# Mutating a nanobody against a YjgF-like protein

The target is a YjgF-like protein from leotiomyceta: MSEIQHISTPKAAQPVAPYSQAIKAGGLVFVSGQIPAAPDGSLVEGSIADKTTVCCEGLKNILEAAGSSISKVTKVTVFITSMENFAEMNSVYEKYFGQHKPARSCVAVKELPKGVPVELECIALA

The starting nanobody, numbered sequentially along its chain, is: EVQLVESGGGLVQPGGSLTLSCAASGFTFSDEDMAWYRQAPGKKRELVAYIYVSGITIYMKSVKGRFTISRDNAKNSVYLQMNSLRAEDTAVYYCAALDTTESSYYWGQGTLVTVSS

Predicted structure:
Amino acid sequence: MSEIQHISTPKAAQPVAPYSQAIKAGGLVFVSGQIPAAPDGSLVEGSIADKTTVCCEGLKNILEAAGSSISKVTKVTVFITSMENFAEMNSVYEKYFGQHKPARSCVAVKELPKGVPVELECIALA
Amino acid sequence: EVQLVESGGGLVQPGGSLTLSCAASGFTFSDEDMAWYRQAPGKKRELVAYIYVSGITIYMKSVKGRFTISRDNAKNSVYLQMNSLRAEDTAVYYCAALDTTESSYYWGQGTLVTVSS
């Protein structure tokens, strides 16, 4: 059994429930879903592109705190509340993940925490 | 010792403009996210604008399109350009820097902005 290391950084939205920003174990980093919130928890106002950018910055900062990086991401799961937002979300996604092209699922869900329209999680190499 | 010194506040008429400045010292400025917060009388302090080390910016809805946050790493300074000011923008504005050691912010003393006829 590998050790479980809990990752925390003030550079991403702080957990307000029983979860870690990320878990590092077994040579992998598992990053909790990032909603479009500033590090202090304030929800971001703006376009789907603005909100996706904040989610991706959260992933990036948590990965870096774990000793990983965007370039080491192997799987991304994208949650959106409507497929009409897909193209705008994807235009930002491409800026972060277009070079390394990790595996991806994108699904439309009924609702997300705090009523946000987009949330991203990922798994990366440690 | 970390120091954040705001300047540029004052009295301005509705529709006017102000530029707030914050000079930072006592930490590696280029490694840290910076922000502007404001606190109106009787209200909680609220985020106005945030700038990541990467240069990505975030704004609260009521100021988006009117305010611009920027940073100058060579001068260890962060700025808030405030245009099209409204009475509801009246507040004390605080410069903030993220304290990665304490998971909290360093705060300046604040600079008062009053928007009134």
């Amino acid at each position: 059994m590998s050790e479980i290391q809990h990752i925390s950084t003030p550079k991403a939205a702080q957990p307000v429930a029983p979860y870690s920003q990320a878990i590092k174990a077994g040579g992998l980093v598992f990053v909790s879903g990032q909603i479009p919130a500033a590090p202090d928890g304030s929800l971001v106002e703006g376009s789907i592109a603005d909100k996706t950018t904040v989610c991706c910055e959260g992933l990036k900062n948590i990965l870096e705190a774990a000793g990983s990086s965007i370039s080491k991401v192997t799987k991304v799961t994208v949650f959106i509340t409507s497929m009409e937002n897909f193209a705008e979300m994807n235009s930002v996604y491409e800026k972060y993940f277009g070079q390394h092209k990790p595996a991806r699922s994108c699904v439309a869900v009924k609702e997300l925490p705090k009523g946000v329209p987009v949330e991203l999680e990922c798994i990366a190499l440690a | 010792e970390v120091q954040l010194v705001e300047s540029g506040g004052g009295l301005v008429q509705p529709g006017g403009s102000l530029t707030l400045s914050c000079a930072a010292s006592g930490f590696t400025f280029s490694d840290e996210d910076m922000a502007w917060y404001r606190q109106a009388p009787g209200k909680k302090r609220e985020l106005v604008a945030y700038i990541y080390v990467s240069g990505i910016t975030i704004y609260m809805k009521s100021v988006k399109g009117r305010f611009t946050i920027s940073r100058d790493n060579a001068k260890n300074s962060v700025y808030l350009q405030m245009n099209s000011l409204r009475a509801e923008d009246t507040a004390v504005y605080y410069c903030a820097a993220l304290d990665t050691t304490e998971s909290s912010y360093y705060w300046g003393q604040g600079t008062l902005v009053t928007v009134s006829s």

Every structure and change in binding described here is a computational prediction, not a measurement.

1. What does Y59F do in the binder's CDR2, where Tyr59 only grazes the target's Glu45? It is predicted to leave binding about the same, so the starting design remains the baseline, the best design so far and the one each round builds on. Phe59 grazes the same glutamate, suggesting that the hydroxyl contributes little.

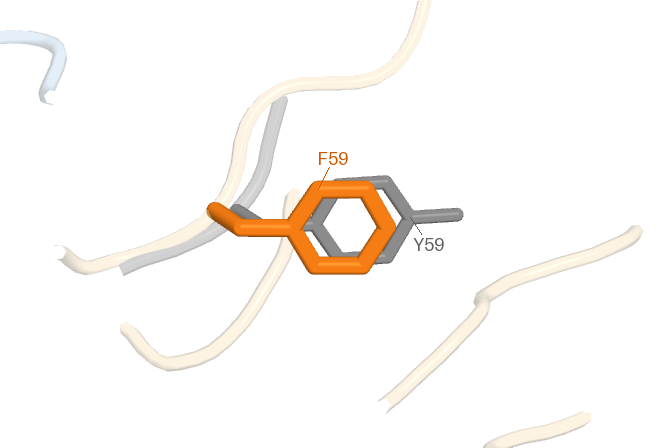
Y59F, with no target residue near enough to draw; close-ups show old side chains in gray, new ones in orange and target residues in blue. Only one of the repeated predictions is pictured each time, with dashes for its possible hydrogen bonds; the text counts only contacts that most of the models share.

2. How do D99F and Y105K fare in CDR3, where Asp99 brushes the target's Pro10 and Tyr105 brushes its Pro39 and Asp40? The pair is predicted to weaken binding greatly and is dropped. No reliable pose emerges, and the faint original contacts do not explain so large a loss.

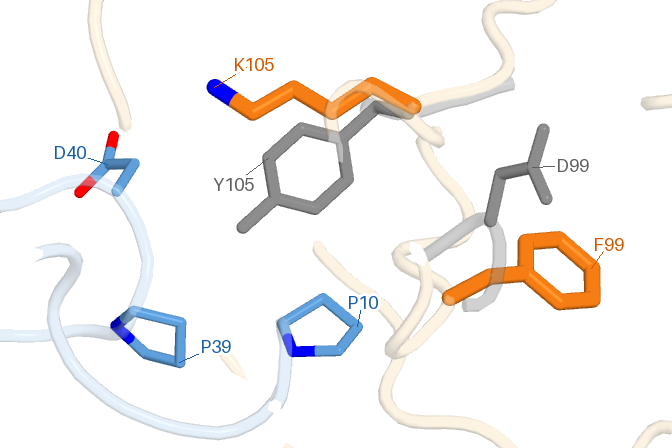
D99F and Y105K laid onto the baseline pose, with target Pro10, Pro39 and Asp40.

3. What if CDR2 takes I56Y, I58F and Y59R together? Ile56 rests on the target's helical Thr53 and Glu57, Ile58 on its Ala38, Val44 and Val54, and Tyr59 skims its Glu45. The variant badly underperforms the baseline in silico. It cannot be placed with confidence; two aromatic rings may be too bulky here, though no single mutation can be blamed.

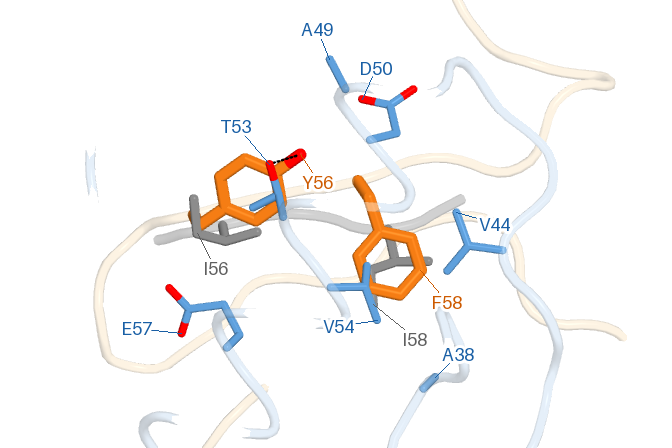
I56Y and I58F near target residues including Ala38, Val44, Thr53, Val54 and Glu57.

4. What comes of I58A alone, given that Ile58 lies against the target's hydrophobic Ala38, Val44 and Val54? This mutation is predicted to strengthen binding greatly and enters the baseline. Ala58 keeps only the contact with target Val44, but the binder's Tyr59 gains a backbone-to-backbone hydrogen bond with target Glu45, and framework Lys64 settles against that glutamate too. The smaller side chain probably lets this stretch of the binder sit closer to the target loop.

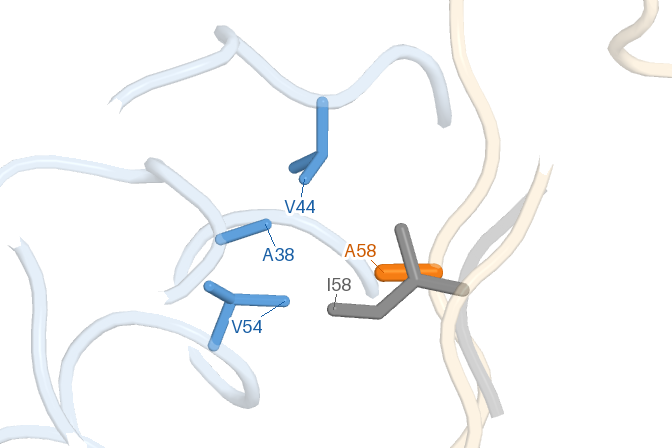
I58A beside target Ala38, Val44 and Val54.

5. Does S54N matter, when Ser54 in CDR2 hydrogen-bonds to the target's Glu57? Predicted binding hardly moves, and the baseline keeps serine. Asn54 makes the same hydrogen bond, while the binder's Tyr52 loses contact with target Pro39. Either small polar side chain seems able to serve the glutamate.

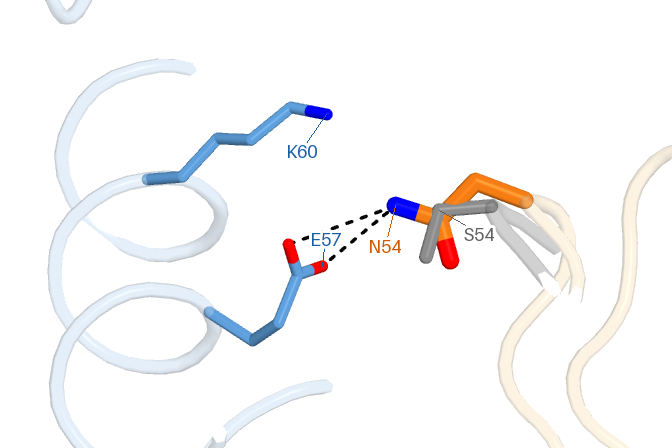
S54N with target Glu57 and Lys60.

6. What happens with V53W, T100I and S103G? Val53 in CDR2 grazes the target's Lys11, while in CDR3 Thr100 leans on target Pro10 and Lys11, and Ser103 on that proline. The combination is predicted to impair binding severely and is set aside. With no dependable pose, the cause is uncertain: added bulk near the lysine and a loop loosened by glycine are both plausible.

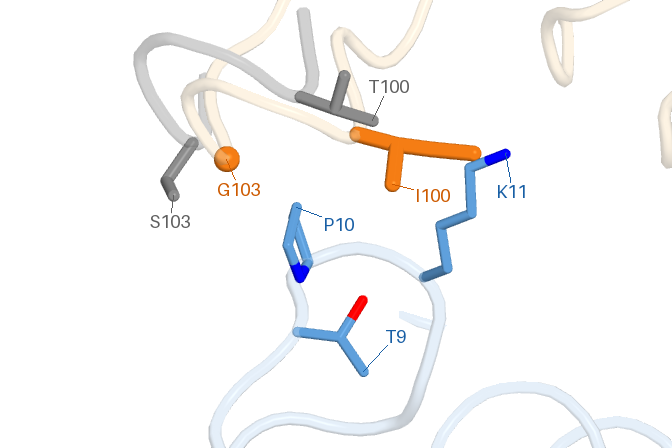
T100I and S103G overlaid on the baseline pose, with target Thr9, Pro10 and Lys11.

7. How does A58L fare, where Ala58 touches the target's Val44? It underperforms by a wide margin in silico, so alanine stays. Leu58 reaches target Val54 as well as Val44, but the binder's Ser54 loses its hydrogen bond to target Glu57, and its Tyr52 and Lys64 part from target Pro39 and Glu45, respectively. A large side chain here likely props the surfaces apart, costing more than its hydrophobic contact returns.

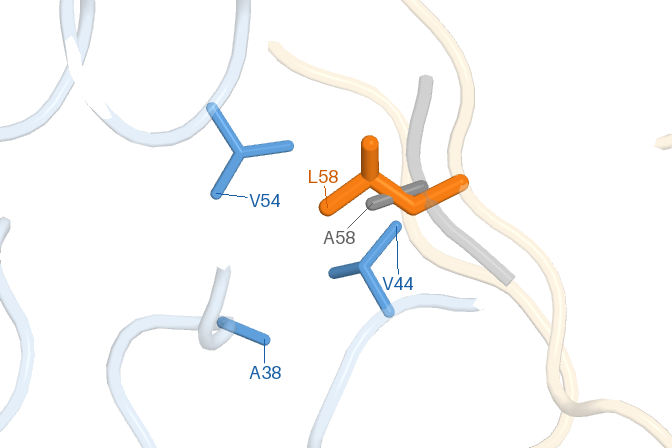
A58L beside target Ala38, Val44 and Val54.

8. What do Y52F and V53I do in CDR2, where Tyr52 lies against the target's Pro39 and Glu57 and Val53 skims its Lys11? They are predicted to weaken binding sharply and are not kept. The pose shifts: Phe52 moves onto target Ala38, Val44 and Val54, and Ile53 has no stable partner. The hydrogen bonds from binder Asp31 to target Lys11 and from binder Tyr37 to target Asp40 disappear. Without its hydroxyl the ring may prefer the hydrophobic patch, although Y52F is not tested alone.

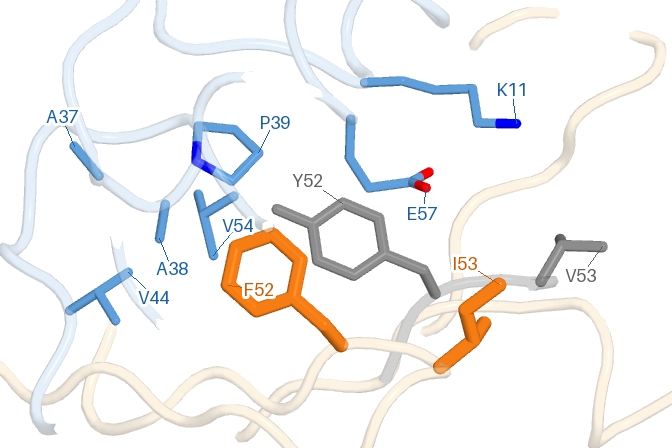
Y52F and V53I with target residues including Lys11, Ala38, Pro39, Val44, Val54 and Glu57.

9. What follows from I56V with E102L? Ile56 sits on the target's Thr53 and Glu57, whereas Glu102 in CDR3 makes no lasting contact. The pair outperforms the baseline in silico, and both mutations carry forward. Val56 keeps the same partners and Leu102 finds none, so the contacts do not explain the gain. A trimmer fit against the helix or the removal of a negative charge could contribute.

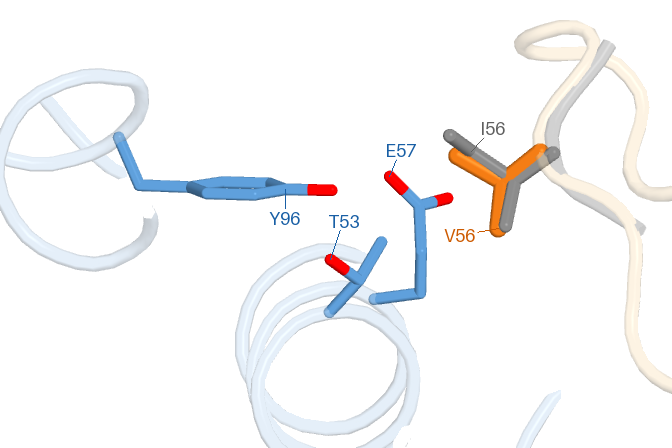
I56V with target Thr53, Glu57 and Tyr96.

10. How does the binder respond to D33T, A58G and S103G? Asp33 in CDR1 brushes the target's Lys11, Ala58 meets its Val44, and Ser103 now only grazes its Pro10. The set is predicted to impair binding heavily, leaving the baseline as it is. No trustworthy pose is found. The glycines may add too much flexibility, or losing an acid near the target's lysine may be costly.

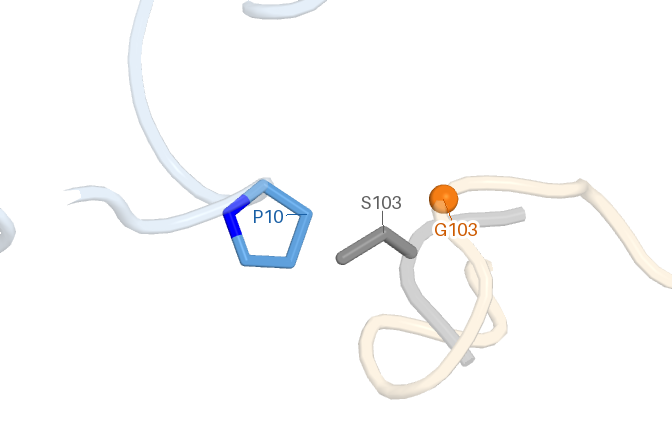
S103G superimposed on the baseline pose, with target Pro10.

11. What about Y52P, which replaces the ring resting on the target's Pro39 and Glu57? In silico it underperforms drastically, and Tyr52 is retained. The variant has no convincing placement on the target. Proline removes the broad aromatic surface and restricts the backbone, and either effect could disrupt CDR2.

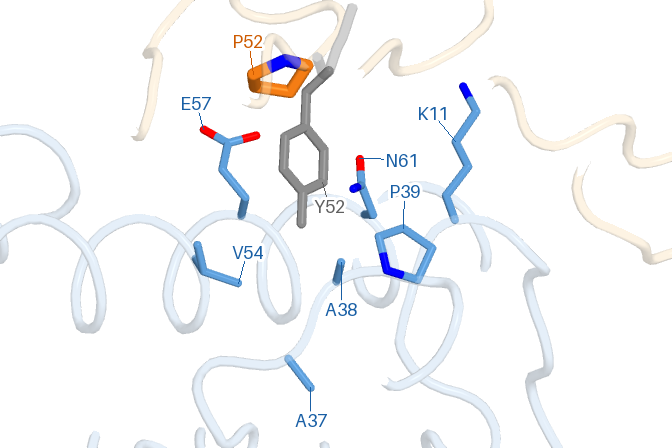
Y52P among target residues including Ala38, Pro39 and Glu57.

12. What do D33L and Y52W bring, with Asp33 lightly touching the target's Lys11 and Tyr52 bridging its Pro39 and Glu57? Together they are predicted to weaken binding greatly, and neither is adopted. The pose is too uncertain to read. Tryptophan may be too large for the tyrosine's place, but leucine also removes a charge that complements the lysine.

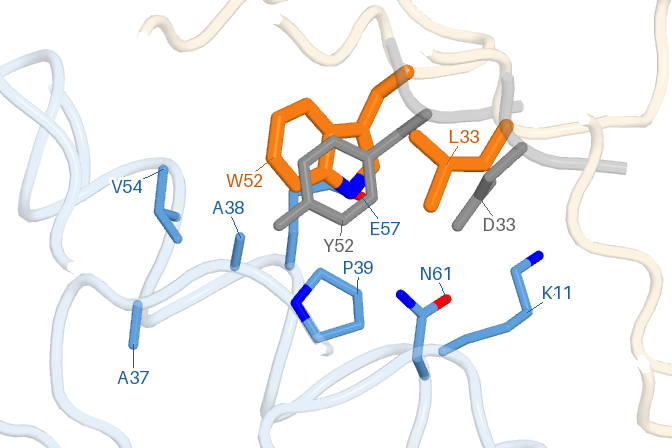
D33L and Y52W with target residues including Lys11, Pro39 and Glu57.

13. Where do V53T, T100S and S103N lead? Val53 skims the target's Lys11, Thr100 rests on its Pro10 and Lys11, and Ser103 brushes that proline. The variant performs on a par with the baseline in silico and does not replace it. Thr53 has no steady partner and Ser100 keeps only a light touch, while Asn103 settles onto target Pro10. Small losses and gains may cancel.

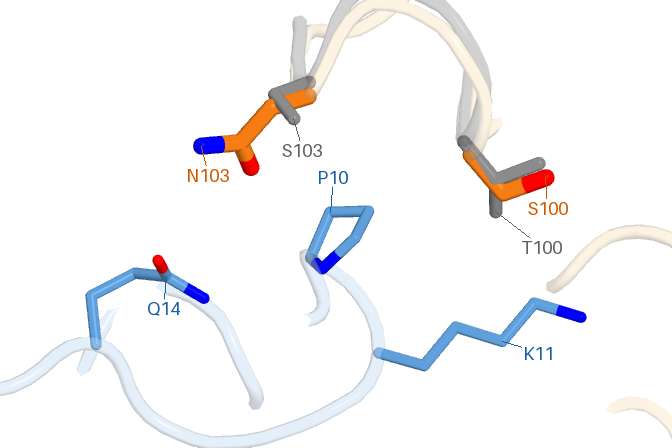
T100S and S103N near target Pro10, Lys11 and Gln14.

14. What results from V53D, Y59K and S103N? Val53 and Ser103 graze the target's Lys11 and Pro10, respectively, and Tyr59 shares a backbone hydrogen bond with its Glu45. The trio is predicted to improve binding and becomes the baseline. Asp53 forms a salt bridge with target Lys11, Lys59 preserves the backbone bond, and Asn103 rests on target Pro10. In the framework, Lys61 gains a backbone hydrogen bond to target Leu43 while leaving Glu45, and Met60 trades target Leu43 for Ala38. Binder Ala58 also leaves target Val44. Better charge matching and backbone pairing are likely reasons, but the credit belongs to the set.

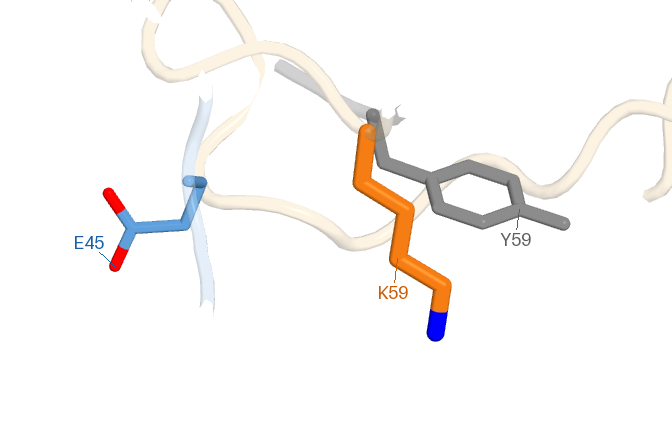
Y59K beside target Glu45.

15. What is the effect of Y50F, where Tyr50 in CDR2 lies against the target's Pro39? It is predicted to weaken binding, so tyrosine stays. Phe50 still meets the proline, but binder Tyr52 loses it, and binder Met60 loses target Ala38. The hydroxyl may help position neighbouring residues, even without an evident hydrogen bond to the target.

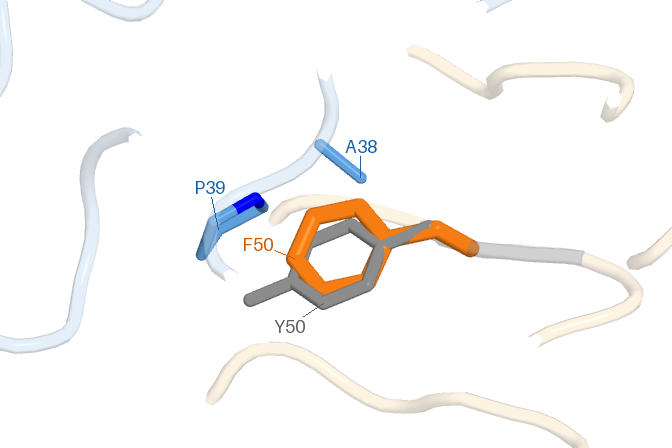
Y50F with target Ala38 and Pro39.

16. How do Y50L and L98I fare, when Tyr50 covers the target's Pro39 and Leu98 in CDR3 meets its Pro10 and Lys11? They underperform severely in silico and are discarded. Both new residues keep those partners, and Ile98 also reaches target Pro39. However, binder Leu47, Tyr52 and Met60 lose target Ser42, Pro39 and Ala38, respectively. Binder Asp53 gains a salt bridge to target Lys60 but sits close to the like-charged Glu57. Looser packing and that repulsion may outweigh the additions.

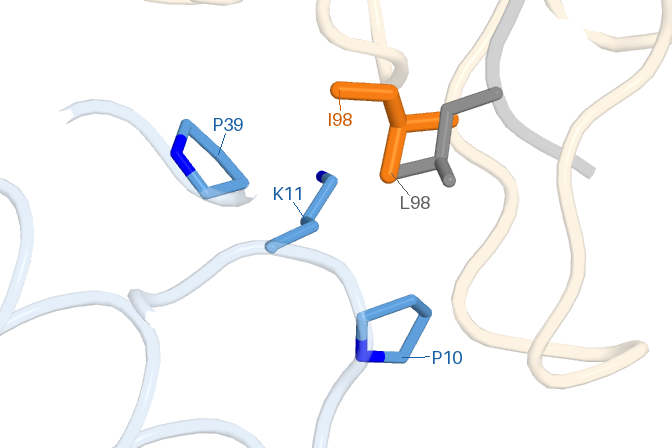
L98I with target Pro10, Lys11 and Pro39.

17. What does T100A do, given that Thr100 leans on the target's Pro10 and Lys11? Binding is predicted to stay much the same, and the baseline keeps threonine. Ala100 merely brushes the proline, which suggests that the threonine's packing adds little.

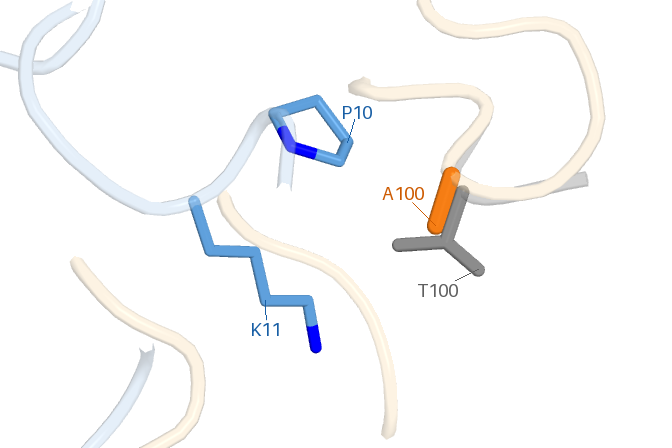
T100A beside target Pro10 and Lys11.

18. What if T100A comes with D99V and Y105R? Thr100 rests on the target's Pro10 and Lys11, while Asp99 and Tyr105 now have no consistent contact. This set is predicted to impair binding and is not kept. Val99 finds no partner, Ala100 meets target Lys11, and Arg105 grazes target Asp40. Binder Leu98 and Asn103 lose target Lys11 and Pro10, respectively. Since T100A alone is neutral, the other mutations, or the combination, probably disturb the shape of CDR3.

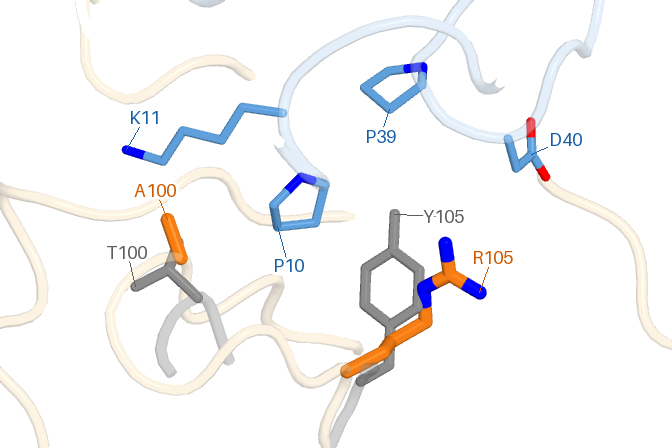
T100A and Y105R with target Pro10, Lys11, Pro39 and Asp40.

The best design overall is the baseline from round 14, which carries V53D, I56V, I58A, Y59K, E102L and S103N. It far outperforms the starting nanobody in silico, and its interface is predicted with confidence.

Its sequence is: EVQLVESGGGLVQPGGSLTLSCAASGFTFSDEDMAWYRQAPGKKRELVAYIYDSGVTAKMKSVKGRFTISRDNAKNSVYLQMNSLRAEDTAVYYCAALDTTLNSYYWGQGTLVTVSS

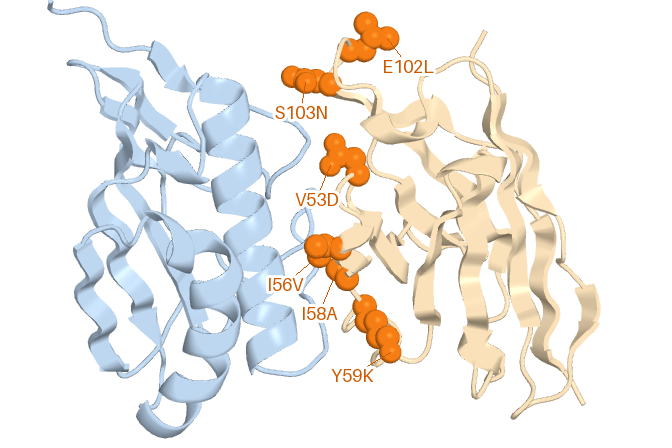
The whole final complex, with the target in pale blue, the binder in pale orange and the side chains that differ from the start as orange spheres.

What does this target want from a binder? The predictions favor a closely fitting CDR2, and the clearest lesson is alanine at binder position 58, which does far better than isoleucine or leucine opposite the target's Val44. In the best design, the backbones of binder Lys59 and Lys61 pair with target Glu45 and Leu43. Tyrosines are favored at binder positions 50 and 52, against target Pro39. Along the target's helix, valine suits binder position 56, and serine or asparagine at 54 supplies a hydrogen bond to target Glu57.

Around the target's Lys11, the favored design places the Asp53 salt bridge, Asp33 and the backbone of Asp31. Binder Leu98, Thr100 and Asn103 cover target Pro10, although position 100 tolerates alanine. The framework contributes too: Tyr37 hydrogen-bonds to target Asp40, Leu47 lies on target Asp40 and Ser42, and Met60 on target Ala38 and Val44.

The predictions disfavor bulk at binder position 58, proline at 52 and removal of the Tyr50 hydroxyl. On the less certain evidence of combined mutations, they also discourage other rings at 52, glycine at 58 or 103, and replacing the binder's Asp33, Asp99 or Tyr105.